The target is a phosphopantetheine-binding protein from Mycobacteriales, or possibly one domain of it. Its site combines a proline-rich stretch and short strand near the N-terminus with a patch of helices and loops.

Target sequence: MADRGGVPPPVFTPTRYRPPHTPTEHIIADTFAEVLGLDRVGLDDNFFTLGGDSLLATRATTRLQLALNTEIPIRTLFDTPTVTDLANHLH

Starting 94-residue minibinder: MRERLRRAMEELAREFGLRFSVTPKGNLEVSLDGETLAYVRATSSGRRLVFELEEGDWRGVYQVPASPSMEPERLRRYVERFLREVVRRYRAAQ

Backbone model:
């Protein structure tokens, strides 16, 4: 139950950091980190859990399309929101 | 909202005995004994506050809804509740 003042206790979504290994994973992880303003993004981090929204998703897909020279509709990021899942989709 | 969040973090970090800083990318960071314990930020839309706990290789993330009209005291309570948990977890890991 929320205490007086209406703020619930924190409930964290945990993620273990797994560093990128392939060039595509590095590009995706670096792009996510830059767009989200984070020092690092690992393979299993979810773009939207980390604070991504539709504006940031547009920025991310635009940058990735240029860096990877391939089409990445914004829907693809919503459907495959981790570095690993997006990298696998693009293979 | 960002300035109010920064002030709450800075004041409450001091009260909890944590070092406060702002990262080059604009995230609000708290640390202790040279170890980063947490980050806090608002999303670009300002509609979410993102609380991020750092525990070695683990990241714990918690988001709350926010708005530009959120009462300053409610904002402060979210930050206080979060930093209390950060300290509790750090002490438990020692």
């Amino acid at each position: 139950m929320a205490d007086r003042g209406g703020v619930p206790p924190p409930v964290f979504t945990p993620t273990r950091y797994r560093p990128p290994h392939t060039p595509t994973e590095h590009i995706i992880a670096d792009t996510f980190a830059e767009v989200l303003g984070l020092d690092r993004v690992g393979l299993d981090d979810n773009f939207f859990t980390l604070g991504g929204d539709s504006l940031l998703a547009t920025r991310a897909t635009t940058r990735l399309q240029l860096a990877l020279n391939t089409e990445i509709p914004i829907r693809t990021l919503f459907d495959t929101p981790t570095v690993t899942d997006l990298a696998n989709h693009l293979h | 909202m960002r300035e109010r969040l920064r002030r709450a973090m800075e004041e409450l970090a001091r009260e909890f005995g944590l070092r406060f800083s702002v990262t080059p990318k604009g995230n609000l960071e708290v640390s202790l004994d040279g170890e980063t314990l947490a980050y806090v930020r608002a999303t670009s839309s300002g509609r979410r506050l993102v609380f991020e706990l750092e525990e070695g290789d683990w990241r714990g993330v918690y988001q709350v809804p926010a708005s530009p009209s959120m009462e300053p005291e409610r904002l402060r309570r979210y930050v206080e509740r979060f930093l209390r948990e950060v300290v509790r977890r750090y002490r438990a890991a020692q």

All structures and binding outcomes here are computed predictions, not measurements. Each candidate mutates the baseline, the best binder so far, and its mutations carry forward only if it becomes the new baseline.

Does R to I at position 59 make this binder stickier to the target?

Result: No, it is predicted to be far less sticky. Binder R59 pairs its backbone with target T15, forms a salt bridge with target D45, hydrogen-bonds to the target's R40 backbone and rests against its L50. Isoleucine cannot supply the polar side-chain contacts, a plausible cause, though the mutant cannot be placed reliably.

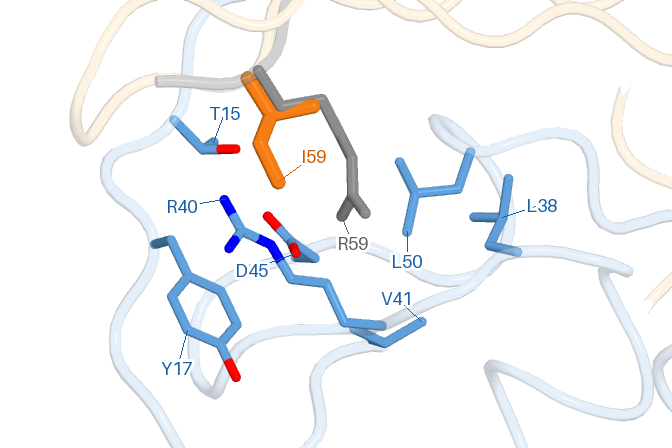
R to I at position 59, with the old side chain gray, the new one orange and target residues, including T15, R40 and D45, blue. Here and below, any dashes link polar atoms that lie close in one sampled model; some don't hold up in repeat predictions, and the text doesn't count them.

Can I order E to D at position 71 without worrying about losing binding?

Result: Yes, predicted binding holds steady. Neither acid makes a lasting target contact from this binder loop. The baseline stays.

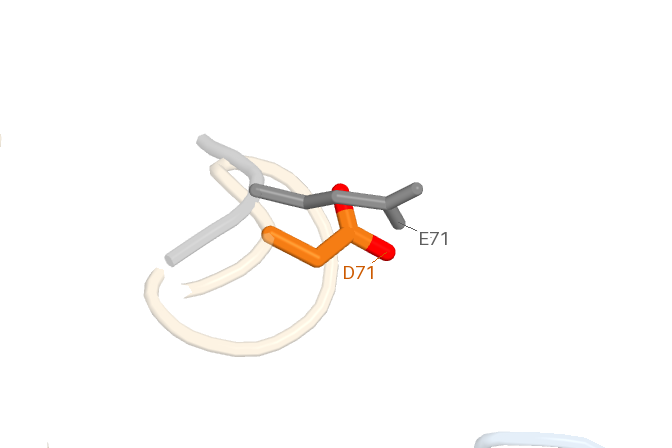
E to D at position 71, with no target residue near enough to draw.

If we make K to M at position 25 and Y to L at position 78, do we lose affinity?

Result: Yes, predicted affinity falls. Methionine still touches target G37 but lacks lysine's hydrogen bond to the target's L38 backbone. In the binder's second helix, the shorter leucine loses tyrosine's contact with target V7. A backbone bond between binder V61 and target T13 also disappears. Either mutation could be responsible.

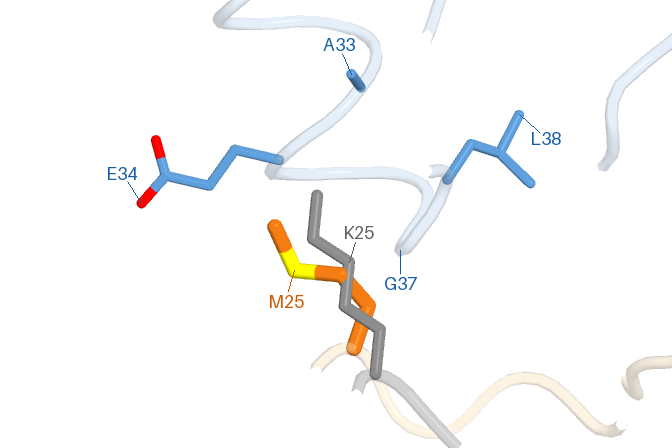
K to M at position 25, near target G37 and L38.

True or false: N to Y at position 27, R to A at position 41 and G to D at position 56 together change binding very little?

Result: False; modelled binding deteriorates sharply. Binder N27 and R41 reach from strands to hydrogen-bond with the target backbone at G37 and L50 respectively, while binder G56 only grazes target R40. Losing those bonds could matter, but the mutant's placement is uncertain and the effects cannot be separated.

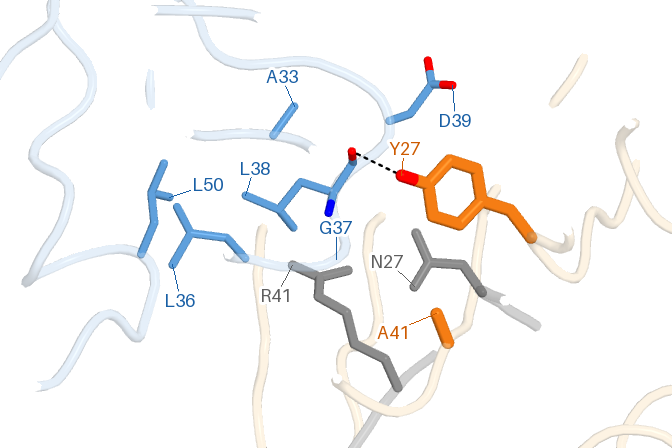
N to Y at position 27 and R to A at position 41, near target G37, L38 and L50.

What does Y to L at position 62 do to binding?

Result: It impairs predicted binding. From the binder's fifth strand, tyrosine covers target P10, V11 and F12. Leucine loses V11, and the binder's second helix loses contacts with target V7, P9 and P10. A broad aromatic ring probably fits this proline-rich surface better.

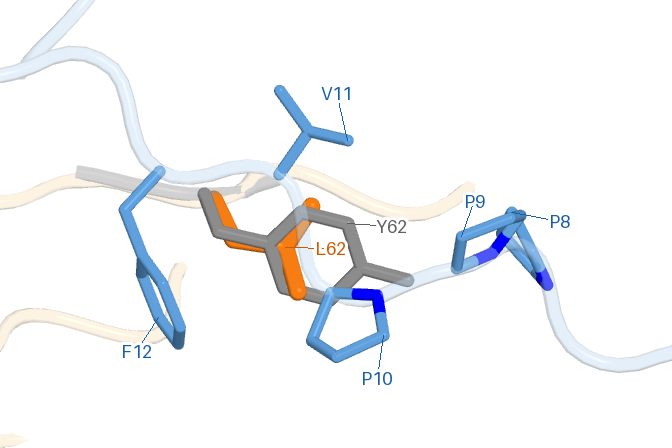
Y to L at position 62, near target P10, V11 and F12.

Could S to D at position 45 weaken the interaction?

Result: Unlikely; it is predicted to strengthen it. Serine in this binder loop only brushes target D53, whereas aspartate lies against it and makes a backbone hydrogen bond. The closer fit may outweigh repulsion between the two acids. This becomes the baseline.

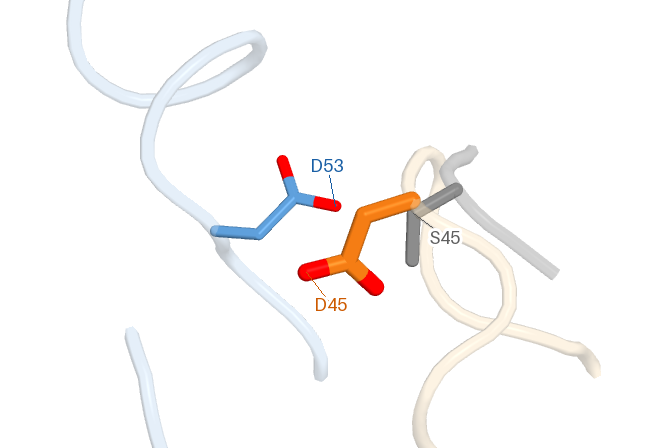
S to D at position 45, near target D53.

Do N to W at position 27 and V to T at position 61 make the binder stickier?

Result: No, it is modelled as less sticky. Tryptophan lies against target G37 and L38 but gives up asparagine's hydrogen bond, and binder K25 loses its bond to target L38. Threonine preserves strand pairing with target T13 but loses valine's contact with target T49. The new packing apparently cannot offset these losses.

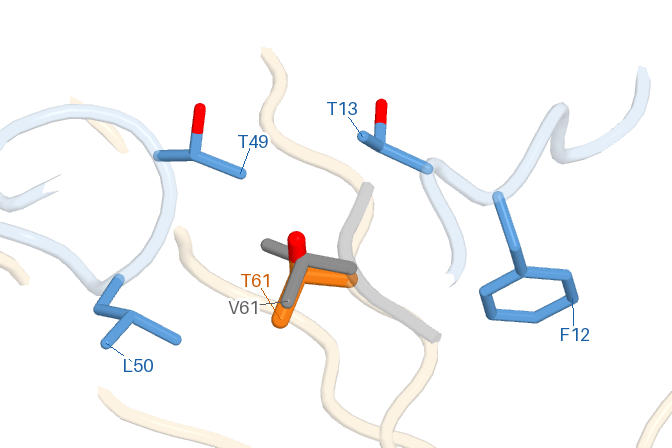
V to T at position 61, near target T13 and T49.

Can I order Q to E at position 63 without risking binding?

Result: No, binding is expected to drop. On the binder's fifth strand, glutamine hydrogen-bonds to the backbone of target F48 and T49; glutamate merely touches T49. Glutamine's amide can donate hydrogen bonds to backbone carbonyls and a carboxylate cannot, which likely explains the drop.

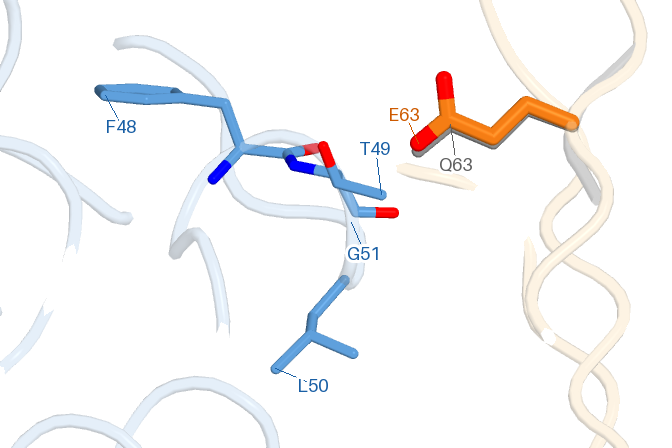
Q to E at position 63, near target F48 and T49.

If we make G to D at position 56, W to F at position 58 and E to L at position 85, do we lose affinity?

Result: Yes, computed affinity falls steeply. Binder W58 spans target P14, T15 and R16, and the smaller phenylalanine misses T15. Binder L85 keeps target F12 but loses P10, and the backbone bond from binder V61 to target T13 goes. Binder position 56 skims target R40 either way. Loosened strand pairing may contribute, but no single mutation can be blamed.

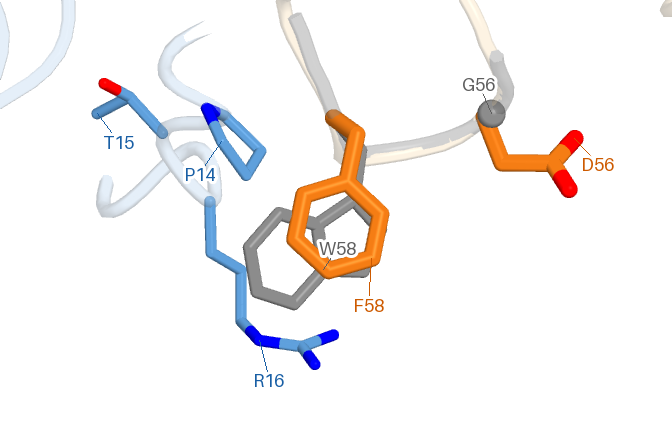
W to F at position 58 and G to D at position 56, with target P14, T15 and R16.

True or false: K to F at position 25, G to M at position 60 and E to D at position 71 together change binding very little?

Result: False; predicted binding improves. Phenylalanine trades lysine's hydrogen bond for packing across target V35, L36 and G37. Methionine reaches from the fifth strand onto target F12 and P14, which glycine hardly touches. Binder D71 makes no steady contact and is neutral alone, so the added nonpolar packing is the likelier cause. All three mutations enter the baseline.

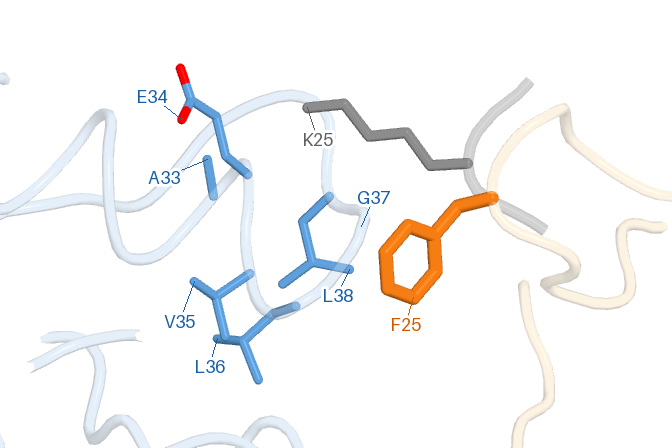
K to F at position 25, near target V35, L36 and G37.

What does Q to E at position 63 do to binding on this baseline?

Result: It again impairs modelled binding. The bonds to the backbone of target F48 and T49 vanish, and binder S44 and D45 lose contacts with target L56 and D53 respectively. The repeat supports the need for a hydrogen-bond donor here.

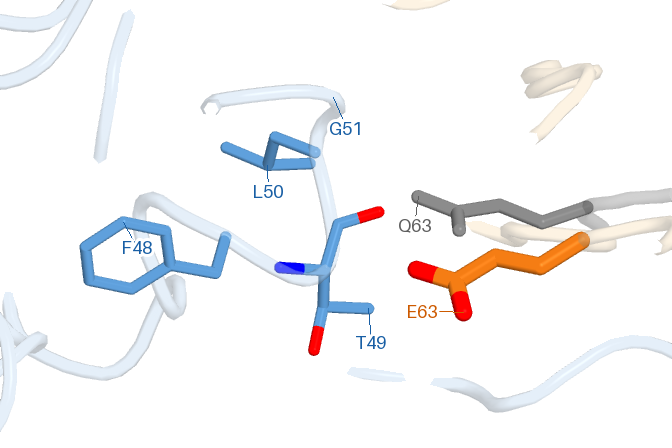
Q to E at position 63, beside target F48, T49 and L50.

Could V to T at position 61, Y to L at position 62 and Q to E at position 63 weaken the interaction?

Result: Yes, they are predicted to weaken it greatly. Along this binder strand, threonine loses target T49, leucine loses target V11, and glutamate only grazes target F48 and T49. The last two mutations each hurt alone, so their costs probably accumulate.

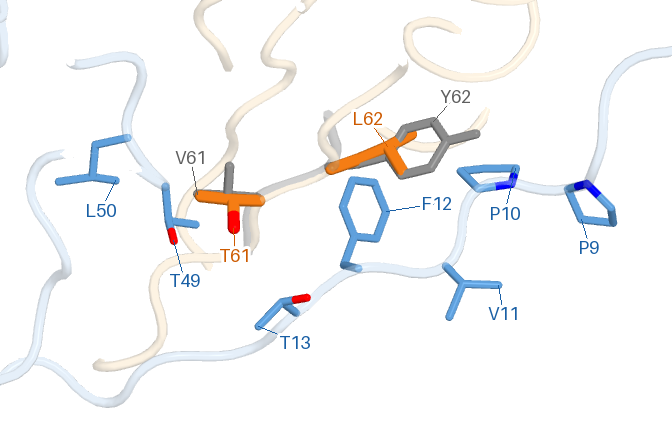
V to T at position 61 and Y to L at position 62, near target V11, F12 and T49.

Do V to T at position 61 and Q to E at position 63 make the binder stickier?

Result: No, it is predicted to be less sticky. Threonine exchanges packing on target T49 for another hydrogen bond to target T13, while glutamate again forfeits glutamine's bonds. The loss is milder than the previous candidate's, which supports keeping binder Y62.

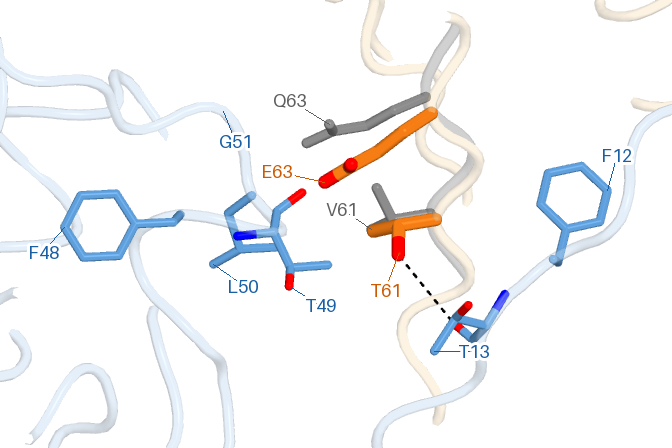
V to T at position 61 and Q to E at position 63, near target T13, F48 and T49.

Can I order E to I at position 52 with V to T at position 61 without losing binding?

Result: Yes, binding is expected to hold steady. On the fourth strand, glutamate barely reaches target L38, while isoleucine settles against both L38 and L50. Threonine keeps target T13 and T49 this time. However, binder R41 and D45 lose hydrogen bonds, so gains and losses may cancel. The baseline stays.

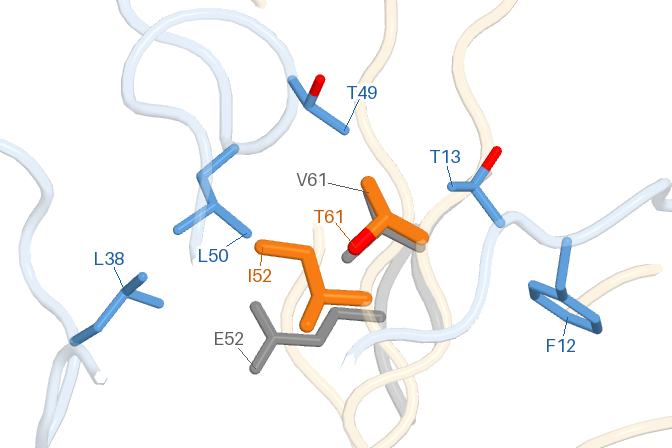
V to T at position 61 and E to I at position 52, near target L38, T49 and L50.

If we make E to M at position 54, do we lose affinity?

Result: No, predicted affinity is kept. This fourth-strand glutamate only brushes target R40, and methionine finds no lasting partner, so little seems to be at stake. The baseline stays.

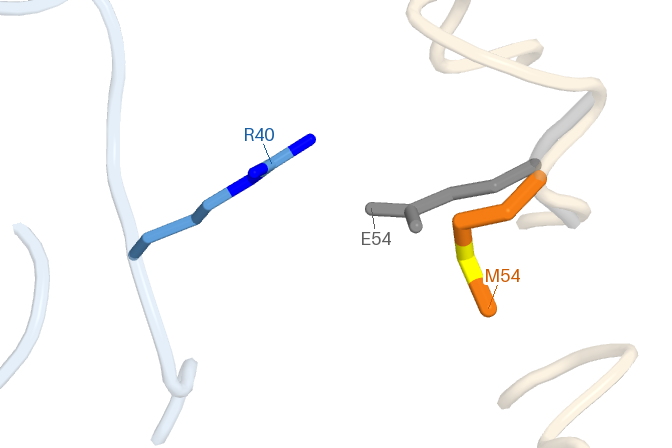
E to M at position 54, with target R40.

True or false: Y to M at position 39 and R to Q at position 77 together change binding very little?

Result: False; computed binding improves. On the third strand, tyrosine by now scarcely touches target D39, whereas methionine rests on target L38. In the second helix, glutamine keeps arginine's bond to the target's G5 backbone and its contact with V7, but no longer packs against G5. Neither mutation is tested alone, and both enter the baseline.

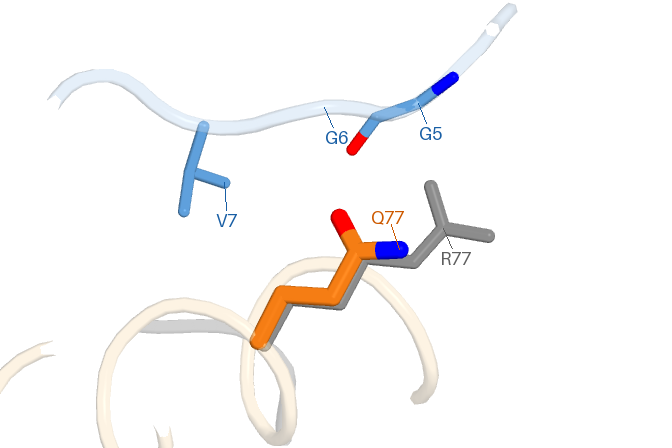
R to Q at position 77, near target G5, G6 and V7.

What does M to V at position 39 do to binding?

Result: It leaves predicted binding about the same. The shorter valine loses target L38, so that contact alone is unlikely to explain the previous gain. The baseline keeps methionine.

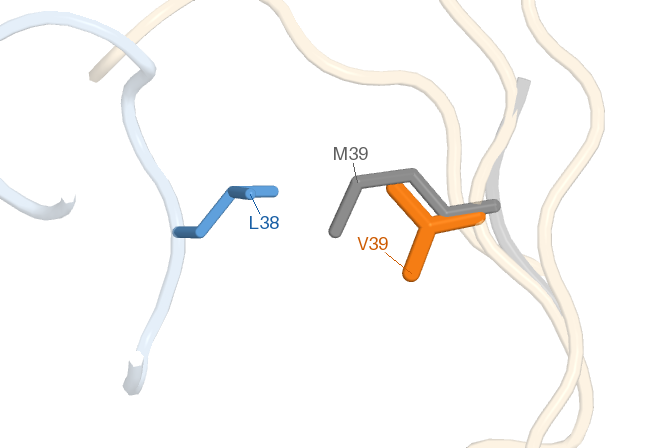
M to V at position 39, with target L38.

Could D to H at position 45 weaken the interaction?

Result: Unlikely; it is predicted to stay similar. Histidine only grazes target D53, giving up aspartate's backbone bond and packing but also removing the like-charge repulsion. These effects may balance. The baseline keeps aspartate.

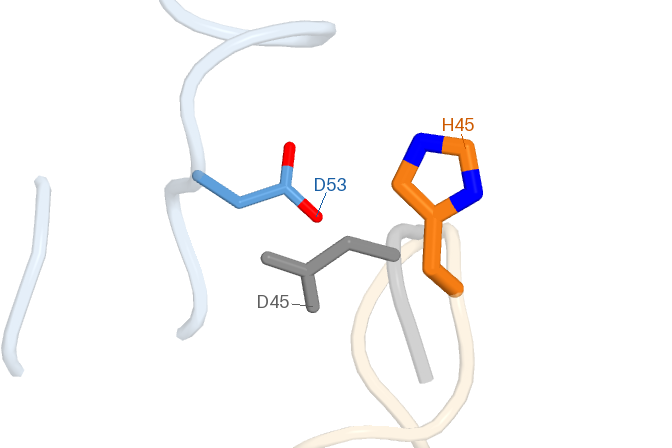
D to H at position 45, near target D53.

Do R to W at position 41 and R to Q at position 59 make the binder stickier?

Result: No, it is predicted to be far less sticky. Binder R41 bonds to the target's L50 backbone, and binder R59 forms the salt bridge with target D45, which neutral glutamine cannot. With no reliable bound structure the cause is uncertain, but every candidate replacing either arginine fares much worse.

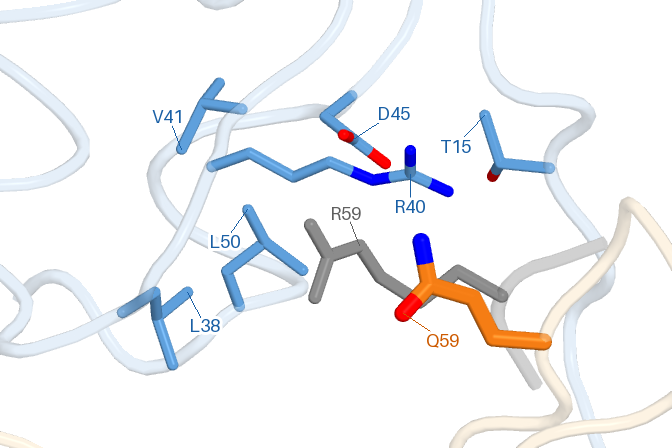
R to Q at position 59, with the variant laid onto the baseline's pose, near target R40, D45 and L50.

The best design overall is predicted to bind far better than the start. It carries K to F at position 25, Y to M at 39, S to D at 45, G to M at 60, E to D at 71 and R to Q at 77.

Final sequence: MRERLRRAMEELAREFGLRFSVTPFGNLEVSLDGETLAMVRATSDGRRLVFELEEGDWRMVYQVPASPSMDPERLRQYVERFLREVVRRYRAAQ

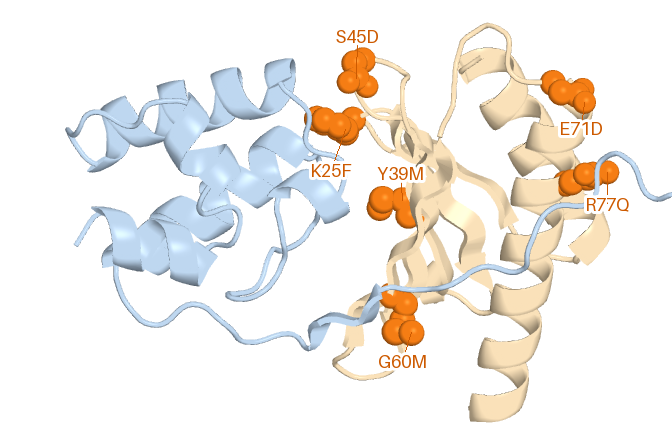
The final complex, with the target pale blue, the binder pale orange and side chains that differ from the start as orange spheres.

The predictions favor a binder strand that pairs with target T13 and T15. That strand does best with arginine at 59 facing target D45, an aromatic ring at 62 over target P10 to F12, and a hydrogen-bond donor at 63 for the backbone of target F48 and T49. Evidence from combined mutations also favors tryptophan at binder position 58, large nonpolar side chains at 25 and 60, hydrogen-bonding ones at 27 and 41, and tyrosine at 78 against target V7.

Binder positions 39, 45, 54 and 71 allow some variation. The changes to avoid, by these predictions, are removing the positive charge at binder position 59, swapping the ring at 62 for leucine, and turning the amide at 63 into an acid.